The target is a SirA family protein from Bacillota.

Target sequence: MEAVVDARGLMCPEPVLLTRRELQRLKKGKVRVIVDAAAARDNVTRLAQHEGWRVSVREEGNTWLLILEKD

Starting minibinder sequence: SNYDFSEEFDLEDPEVRELLRKVLNFLREEGEAATPEKVKRFVREHGRKFGEGVPNFFSDLLYIISAEEVIRWLERILA

Modelled complex:
């Protein structure tokens, strides 16, 4: 199951909260998270790892795509 | 801002708002001593009617961001 979370322009902690909601809803699968602040990138990474999801990060300019996966 | 808390809480419910104020005050008093475990215990004790989703929510938040960031967010949504 897949989902996309577009969290660009959001203030702390909203990117984390939106992502947490999706990780808990899906429980397993693939979630792509889009952020435009380094702090949001780091916090969402920490959230995903805390929830047992693997994280890969791709950077494009001042935007990051985080790919979260859990089997 | 854009985060809709209604799936986890009803921010219009006075009992929910009261719990959030207690958490805000608790975190302010703990300062640097705040931990995920302490906030989980506090929320479990003071929010028994809301189930385990709420203690876990705040515990997870303190695992991810600082107590100061949680305080500022609570101030914003309770304003």
């Amino acid at each position: 199951m897949e989902a996309v979370v577009d969290a660009r322009g959001l203030m702390c902690p909203e990117p984390v909260l939106l992502t947490r909601r999706e990780l808990q809803r899906l429980k397993k699968g693939k979630v792509r998270v889009i952020v435009d602040a380094a702090a949001a990138r780091d916090n969402v990474t920490r959230l995903a790892q805390h929830e047992g999801w693997r994280v890969s990060v791709r950077e494009e300019g001042n935007t990051w795509l985080l790919i979260l996966e859990k089997d | 801002s854009n985060y809709d808390f209604s799936e986890e809480f009803d921010l219009e419910d006075p009992e929910v708002r009261e719990l959030l104020r207690k958490v805000l005050n608790f975190l302010r008093e703990e300062g640097e001593a705040a931990t995920p475990e302490k906030v989980k215990r506090f929320v479990r004790e003071h929010g028994r009617k809301f189930g385990e989703g709420v203690p876990n929510f705040f515990s997870d938040l303190l695992y991810i961001i600082s107590a100061e960031e949680v305080i500022r967010w609570l101030e914003r949504i309770l304003a």

Every structure here is a model of the target with its binder, and every binding outcome is predicted from those models rather than measured.

The first design mutates binder residues Ile65 to Val and Trp73 to Phe. Ile65, in helix 3, touches the target's Pro13 and Asn43, while Trp73, in helix 4, rests against Pro13 and Leu17. The modelled interface improves, and this becomes the best design so far. Val65 keeps the Pro13 contact and Phe73 keeps both of its predecessor's partners. The binder's Leu61 now reaches Pro13 too, and its Glu7 forms a salt bridge with the target's Arg21. Smaller hydrophobic side chains may fit more snugly around the proline, though neither mutation can be credited alone.

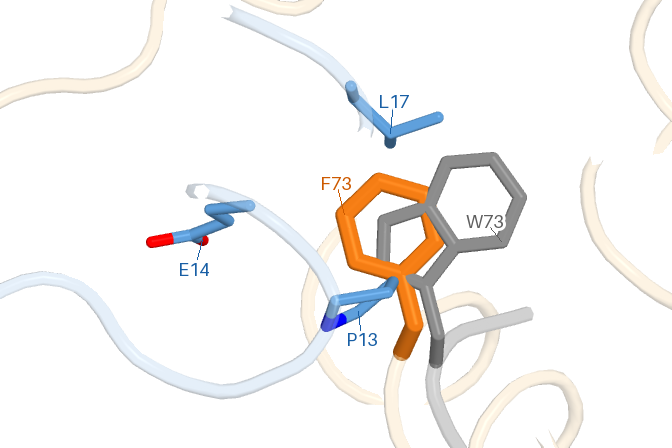
Binder Trp73 to Phe beside target Pro13, Glu14 and Leu17, with the old side chain gray, the new one orange and the target's residues blue. These views use one predicted model apiece and draw its polar contacts as dashes; the text follows the consensus of the predictions, so the two can differ.

Building on that design, the next changes Ser1 to Gln and Val65 to Lys. Ser1 lies against the target's Leu10, and Val65 against Pro13. The predicted effect is strongly negative. The binder cannot be placed reliably, so its new contacts are unknown, but a long, charged lysine is plausibly a poor partner for the nonpolar proline ring.

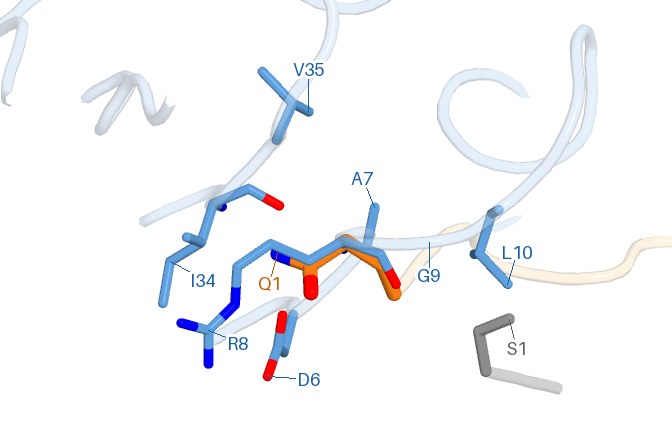
Binder Ser1 to Gln, overlaid on the earlier design's pose, near target Asp6, Arg8 and Leu10.

Asp4 to Phe is then paired with Ile64 to Gln. Asp4 only grazes the target's Arg21, whereas Ile64 nestles among Val16, Asn43, Arg46 and Leu47, with a backbone hydrogen bond to Arg46. This design underperforms badly in silico and yields no dependable model of the complex. Putting a polar amide in the largely hydrophobic site of Ile64 is the likelier cause, although Phe4 may contribute.

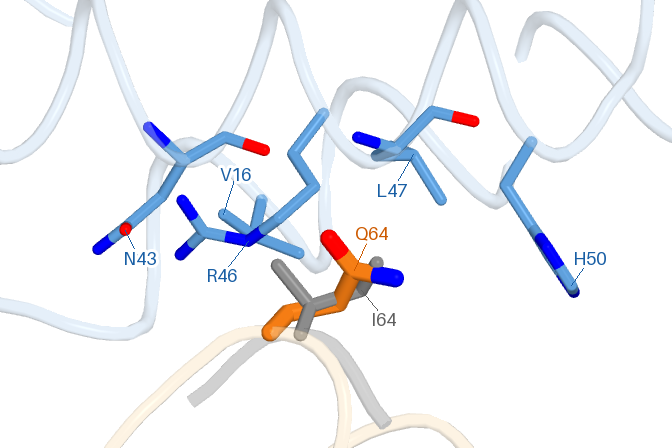
Binder Ile64 to Gln among target Val16, Asn43, Arg46, Leu47 and His50.

A single mutation, Glu7 to Arg, replaces a loop residue that forms a salt bridge with the target's Arg21. The modelled interface deteriorates. Arg7 sits close to Arg21, so an attraction has probably become a repulsion.

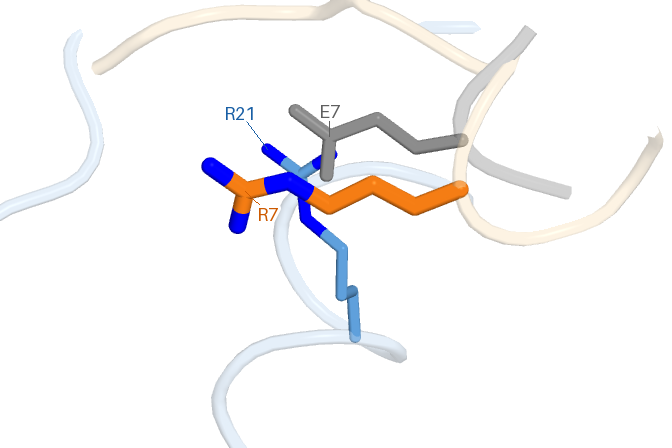
Binder Glu7 to Arg beside target Arg21.

In helix 4, Glu69 to Phe is combined with Phe73 to Trp, which restores the starting residue. Glu69 touches the target's Cys12, and Phe73 touches Pro13 and Leu17. The predicted effect is large and negative. Both new rings keep those partners, but the binder's Ser1 leaves the target's Leu10 and its Arg76 leaves Met11. The combined bulk may disturb how the helix sits.

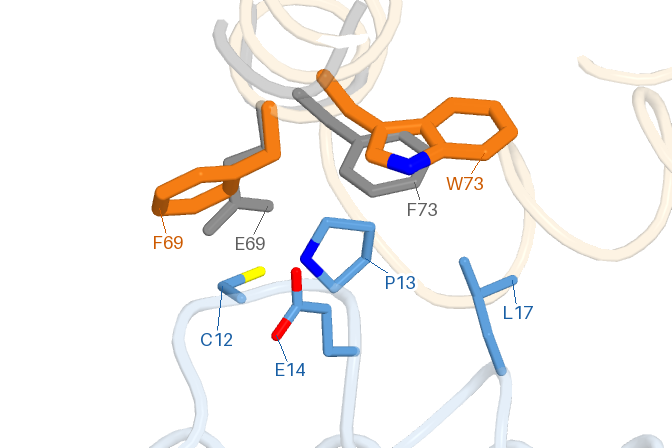
Binder Phe73 to Trp and Glu69 to Phe near target Cys12, Pro13, Glu14 and Leu17.

Another design carries Tyr3 to Val and Asp60 to Tyr. Tyr3 spreads across the target's Leu10, Glu14, Leu17 and Leu18, while Asp60 forms a salt bridge with Arg20 and lies near the like-charged Glu51. In silico, it underperforms by a wide margin. Tyr60 touches Arg20, Leu47 and His50 and hydrogen-bonds to Glu51, but cannot form the salt bridge. Val3 reaches only Leu10 and Leu18, and the binder's Leu61 also loses Leu17. The new contacts may not make up for the thinner cover on this leucine.

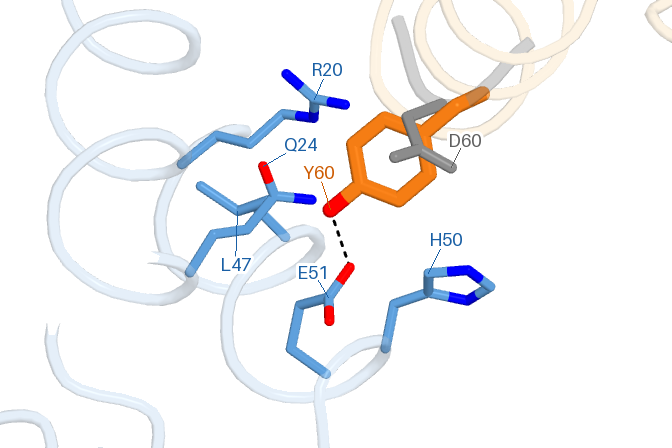
Binder Asp60 to Tyr near target Arg20, Leu47, His50 and Glu51.

Glu69 to Gln, on its own, removes the charge from the residue beside the target's Cys12. The modelled interface is essentially unchanged, and the mutation is not kept. Gln69 makes the same contact, which suggests that the charge is dispensable. The binder's Ser1 again loses the target's Leu10, so that loss alone seems to cost little.

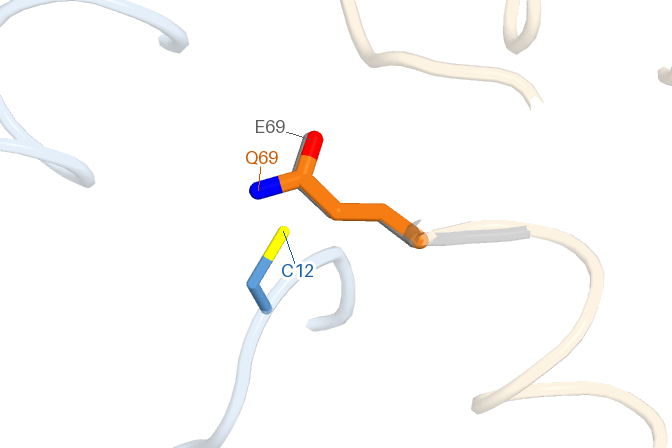
Binder Glu69 to Gln beside target Cys12.

Glu7 to Asp and Asp60 to Gln alter residues that form salt bridges with the target's Arg21 and Arg20, respectively. The predicted effect is negative. Asp7 retains its bridge, and Gln60 hydrogen-bonds to Arg20, His50 and Glu51. Elsewhere in the binder, Glu8 pairs with the target's Arg20 and Leu61 loses Leu17. The lost hydrophobic contact may outweigh the polar gains, but the two mutations cannot be separated.

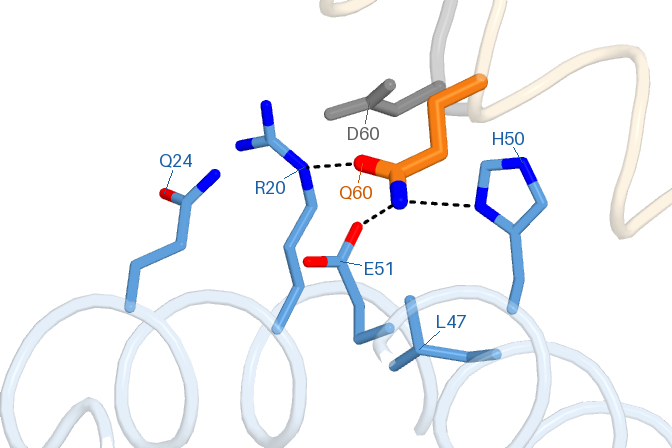
Binder Asp60 to Gln near target Arg20, His50 and Glu51.

Two aromatic positions change next, Tyr3 to Ile and Phe57 to Tyr. Tyr3 covers the target's Leu10, Glu14, Leu17 and Leu18, and Phe57 lies against Leu17 and Arg20. The modelled interface deteriorates sharply. Tyr57 keeps its partners, but Ile3, like valine before it, falls short of Leu17. Position 3 may need the reach of a ring, although the added hydroxyl at position 57 could also be unfavorable.

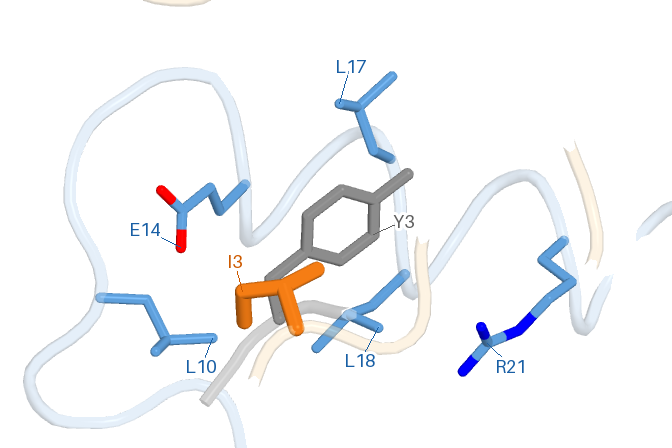
Binder Tyr3 to Ile near target Leu10, Glu14, Leu17 and Leu18.

Leu61 to Glu comes together with Glu69 to Lys. Leu61 contacts the target's Pro13 and Leu17, and Glu69 contacts Cys12. The design underperforms severely in silico, and its position on the target is uncertain. Burying a carboxylate against proline and leucine is costly, which makes Glu61 the stronger suspect.

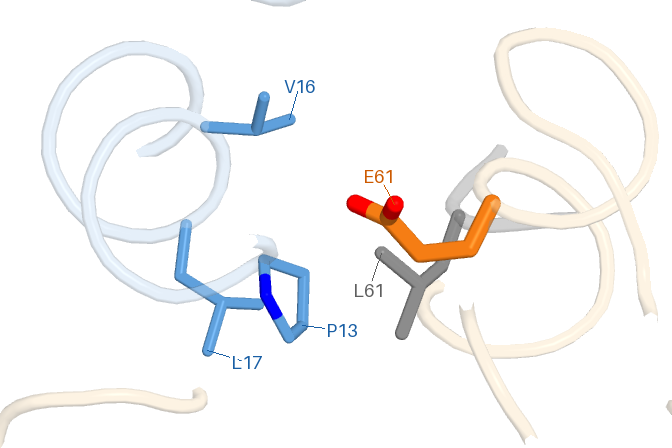
Binder Leu61 to Glu near target Pro13, Val16 and Leu17.

At opposite ends of the binder, Ser1 is mutated to Leu and Arg76 to Trp. Ser1 touches the target's Leu10. Arg76 lies along Met11, hydrogen-bonds to the backbone of Cys12 and forms a salt bridge with Glu14. The predicted effect is strongly negative. Leu1 moves to Glu14, which Trp76 merely brushes, and the binder's Asn2 and Tyr3 make new backbone hydrogen bonds to that glutamate. The rearranged loop apparently cannot replace what the arginine supplied.

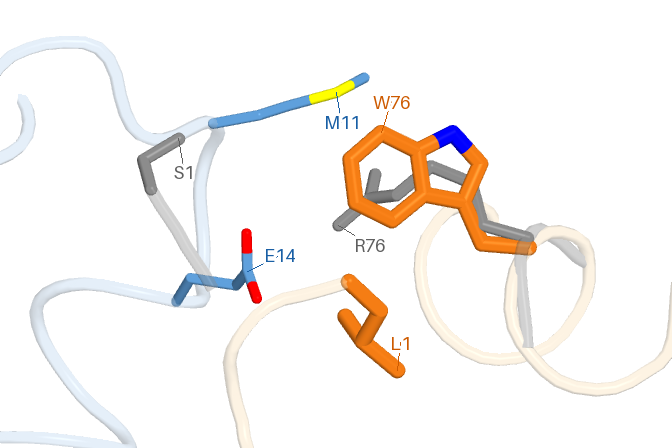
Binder Ser1 to Leu and Arg76 to Trp near target Met11 and Glu14, with the old binder overlaid on the new pose.

Glu69 to Arg reverses the charge next to the target's Cys12. In silico the design performs about as well as the best design so far, which stays in place. Arg69 still touches Cys12, and the binder's Asp60 gains a hydrogen bond to the target's His50. Position 69 seems to accept long polar side chains of any charge, which further implicates Glu61 in the earlier pairing with Lys69.

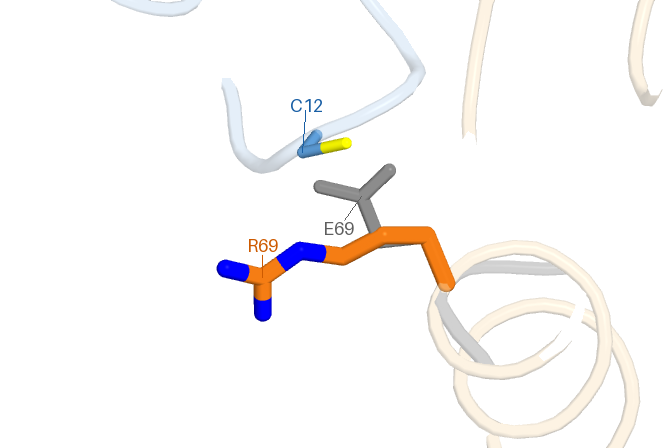
Binder Glu69 to Arg beside target Cys12.

Arg76 to Gln changes only the residue that engages the target's Met11, Cys12 backbone and Glu14. The modelled interface deteriorates greatly. Shorter and uncharged, Gln76 makes no consistent contact with the target, indicating that the arginine's interactions are an important anchor.

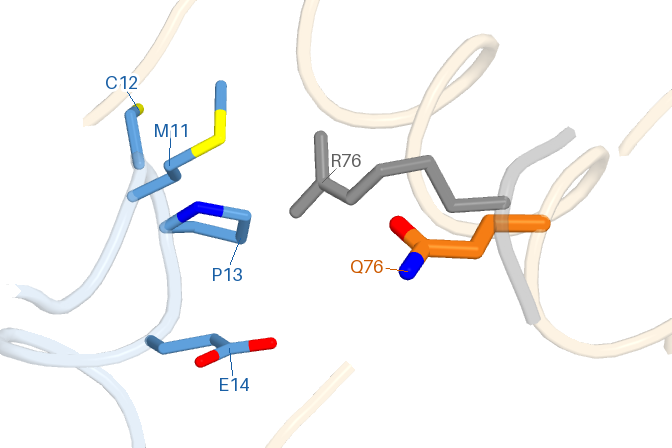
Binder Arg76 to Gln near target Met11, Cys12 and Glu14.

In helix 3, Asp60 to Glu accompanies Val65 to Ser. Asp60 pairs with the target's Arg20, and Val65 sits against Pro13. A large negative effect is predicted. Glu60 preserves the salt bridge, but Ser65 only skims Pro13, Asn43 and Arg46. The neighboring Ile64 loses its contact with the target's Asn43 and its backbone hydrogen bond to Arg46. A small polar serine probably leaves this part of the helix poorly seated.

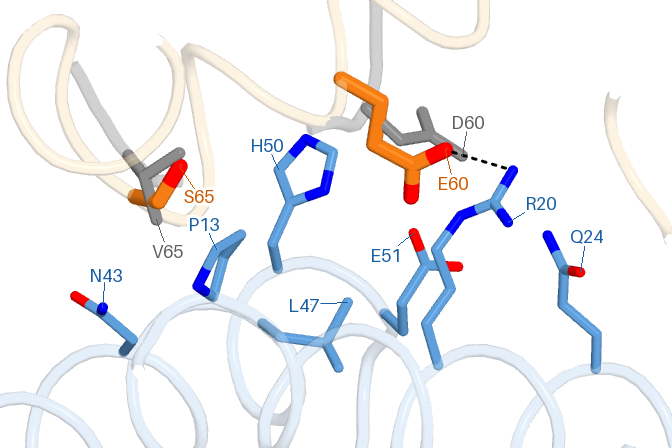
Binder Asp60 to Glu and Val65 to Ser near target Pro13, Arg20, Asn43 and Glu51.

Arg76 to Lys keeps a positive charge at the position that meets the target's Met11, Cys12 and Glu14. The design underperforms in silico, though less severely than the glutamine version. Lys76 retains the Glu14 salt bridge but loses the Met11 contact and the Cys12 hydrogen bond. Charge thus appears to do part of the job, and arginine's broad guanidinium group the rest.

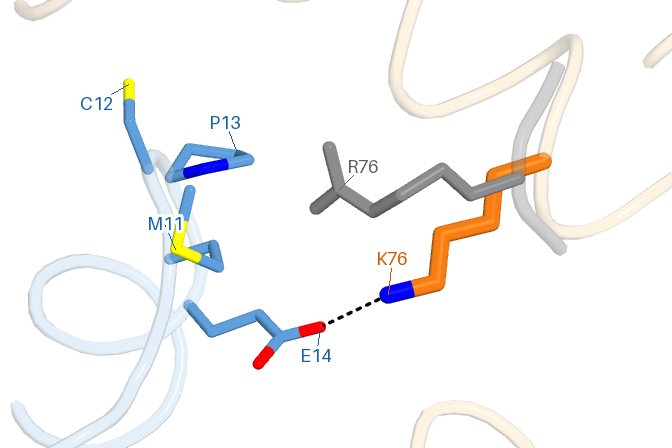
Binder Arg76 to Lys near target Met11, Cys12 and Glu14.

Leu62 to Val alters a helix 3 residue with no persistent target contact. The modelled interface improves, making this the best design so far. Val62 also stays clear of the target, but other binder residues adjust: Phe5 reaches Leu17, Asp60 hydrogen-bonds to His50, and Tyr63 meets Arg46. Asp60 no longer lies against Arg20, nor Ile64 against Arg46. The benefit is presumably indirect, perhaps from repacking within the binder, and the contacts do not establish its cause.

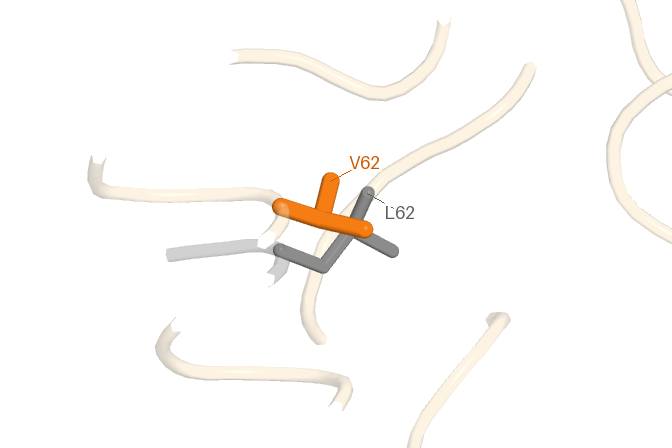
Binder Leu62 to Val, with no target residue near enough to be drawn.

With Val62 carried forward, Phe57 to Tyr is combined with Val65 to Asn. Phe57 touches the target's Leu17 and Arg20, and Val65 now touches Cys12, Pro13 and Asn43. The predicted effect is heavily negative, and no trustworthy placement emerges. Both mutations add polar groups at largely nonpolar contacts, so either could be responsible.

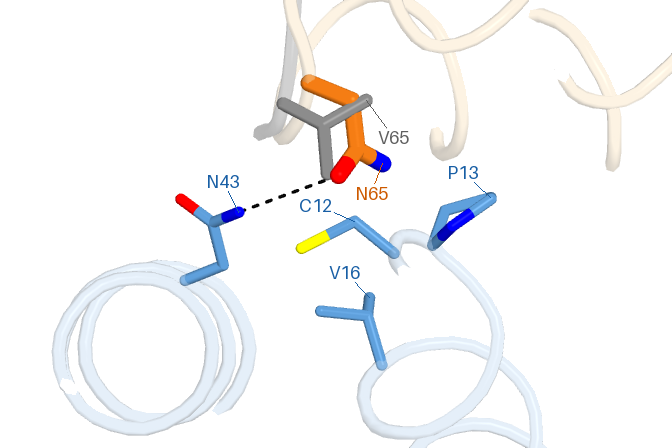
Binder Val65 to Asn near target Cys12, Pro13, Val16 and Asn43.

Val65 to Met, alone, puts a longer hydrophobic side chain in place of the valine that meets the target's Cys12, Pro13 and Asn43. The design underperforms markedly in silico. Met65 keeps only Pro13, and the binder's Ser1 loses its hold on the target's Asp6, Arg8 and Leu10. Hydrophobicity is apparently not enough here, and the site seems to prefer a compact, branched shape.

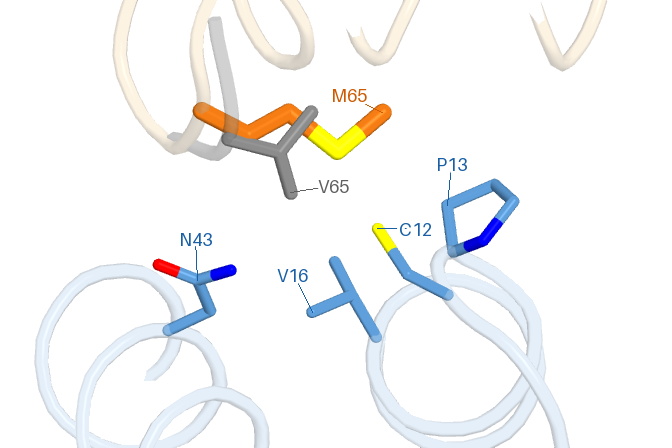
Binder Val65 to Met near target Cys12, Pro13, Val16 and Asn43.

The best design overall carries Leu62 to Val, Ile65 to Val and Trp73 to Phe. Its interface is modelled with confidence, and it far outperforms the starting design in silico.

Final sequence: SNYDFSEEFDLEDPEVRELLRKVLNFLREEGEAATPEKVKRFVREHGRKFGEGVPNFFSDLVYIVSAEEVIRFLERILA

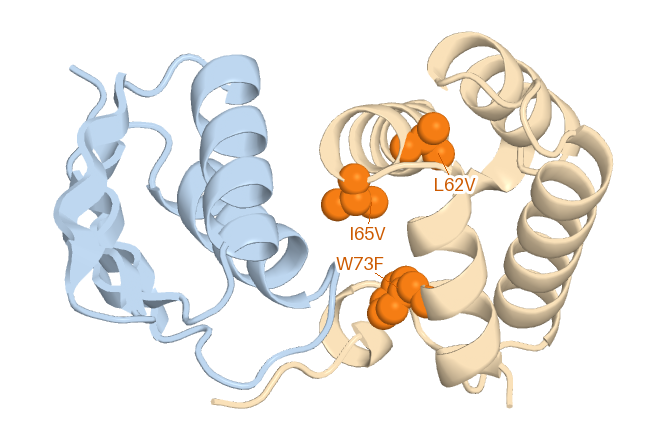
The final complex, with the target pale blue, the binder pale orange and the side chains that differ from the start as orange spheres.

Against this target, the predictions favor close hydrophobic cover of Pro13 and Leu17, supplied by the binder's Tyr3, Phe5, Phe57, Leu61, Val65 and Phe73, with Ile64 filling the adjoining site at Val16 and Leu47. They favor a small, branched side chain at position 65 and, away from the interface, valine over leucine at position 62. The preferences for tyrosine at 3, phenylalanine at 57 and 73, leucine at 61 and isoleucine at 64 are less certain, because these positions changed only alongside others.

Around this core, the models favor arginine at binder position 76, where it can engage the target's Met11, Cys12 backbone and Glu14 together, and an acidic residue at position 7, facing Arg21. No design that replaces Asp60 comes out ahead, while position 69 tolerates glutamate, glutamine or arginine. The predictions argue against polar or charged groups in the hydrophobic core, a long side chain at 65, a positive charge opposite Arg21, and giving up Arg76, even for lysine.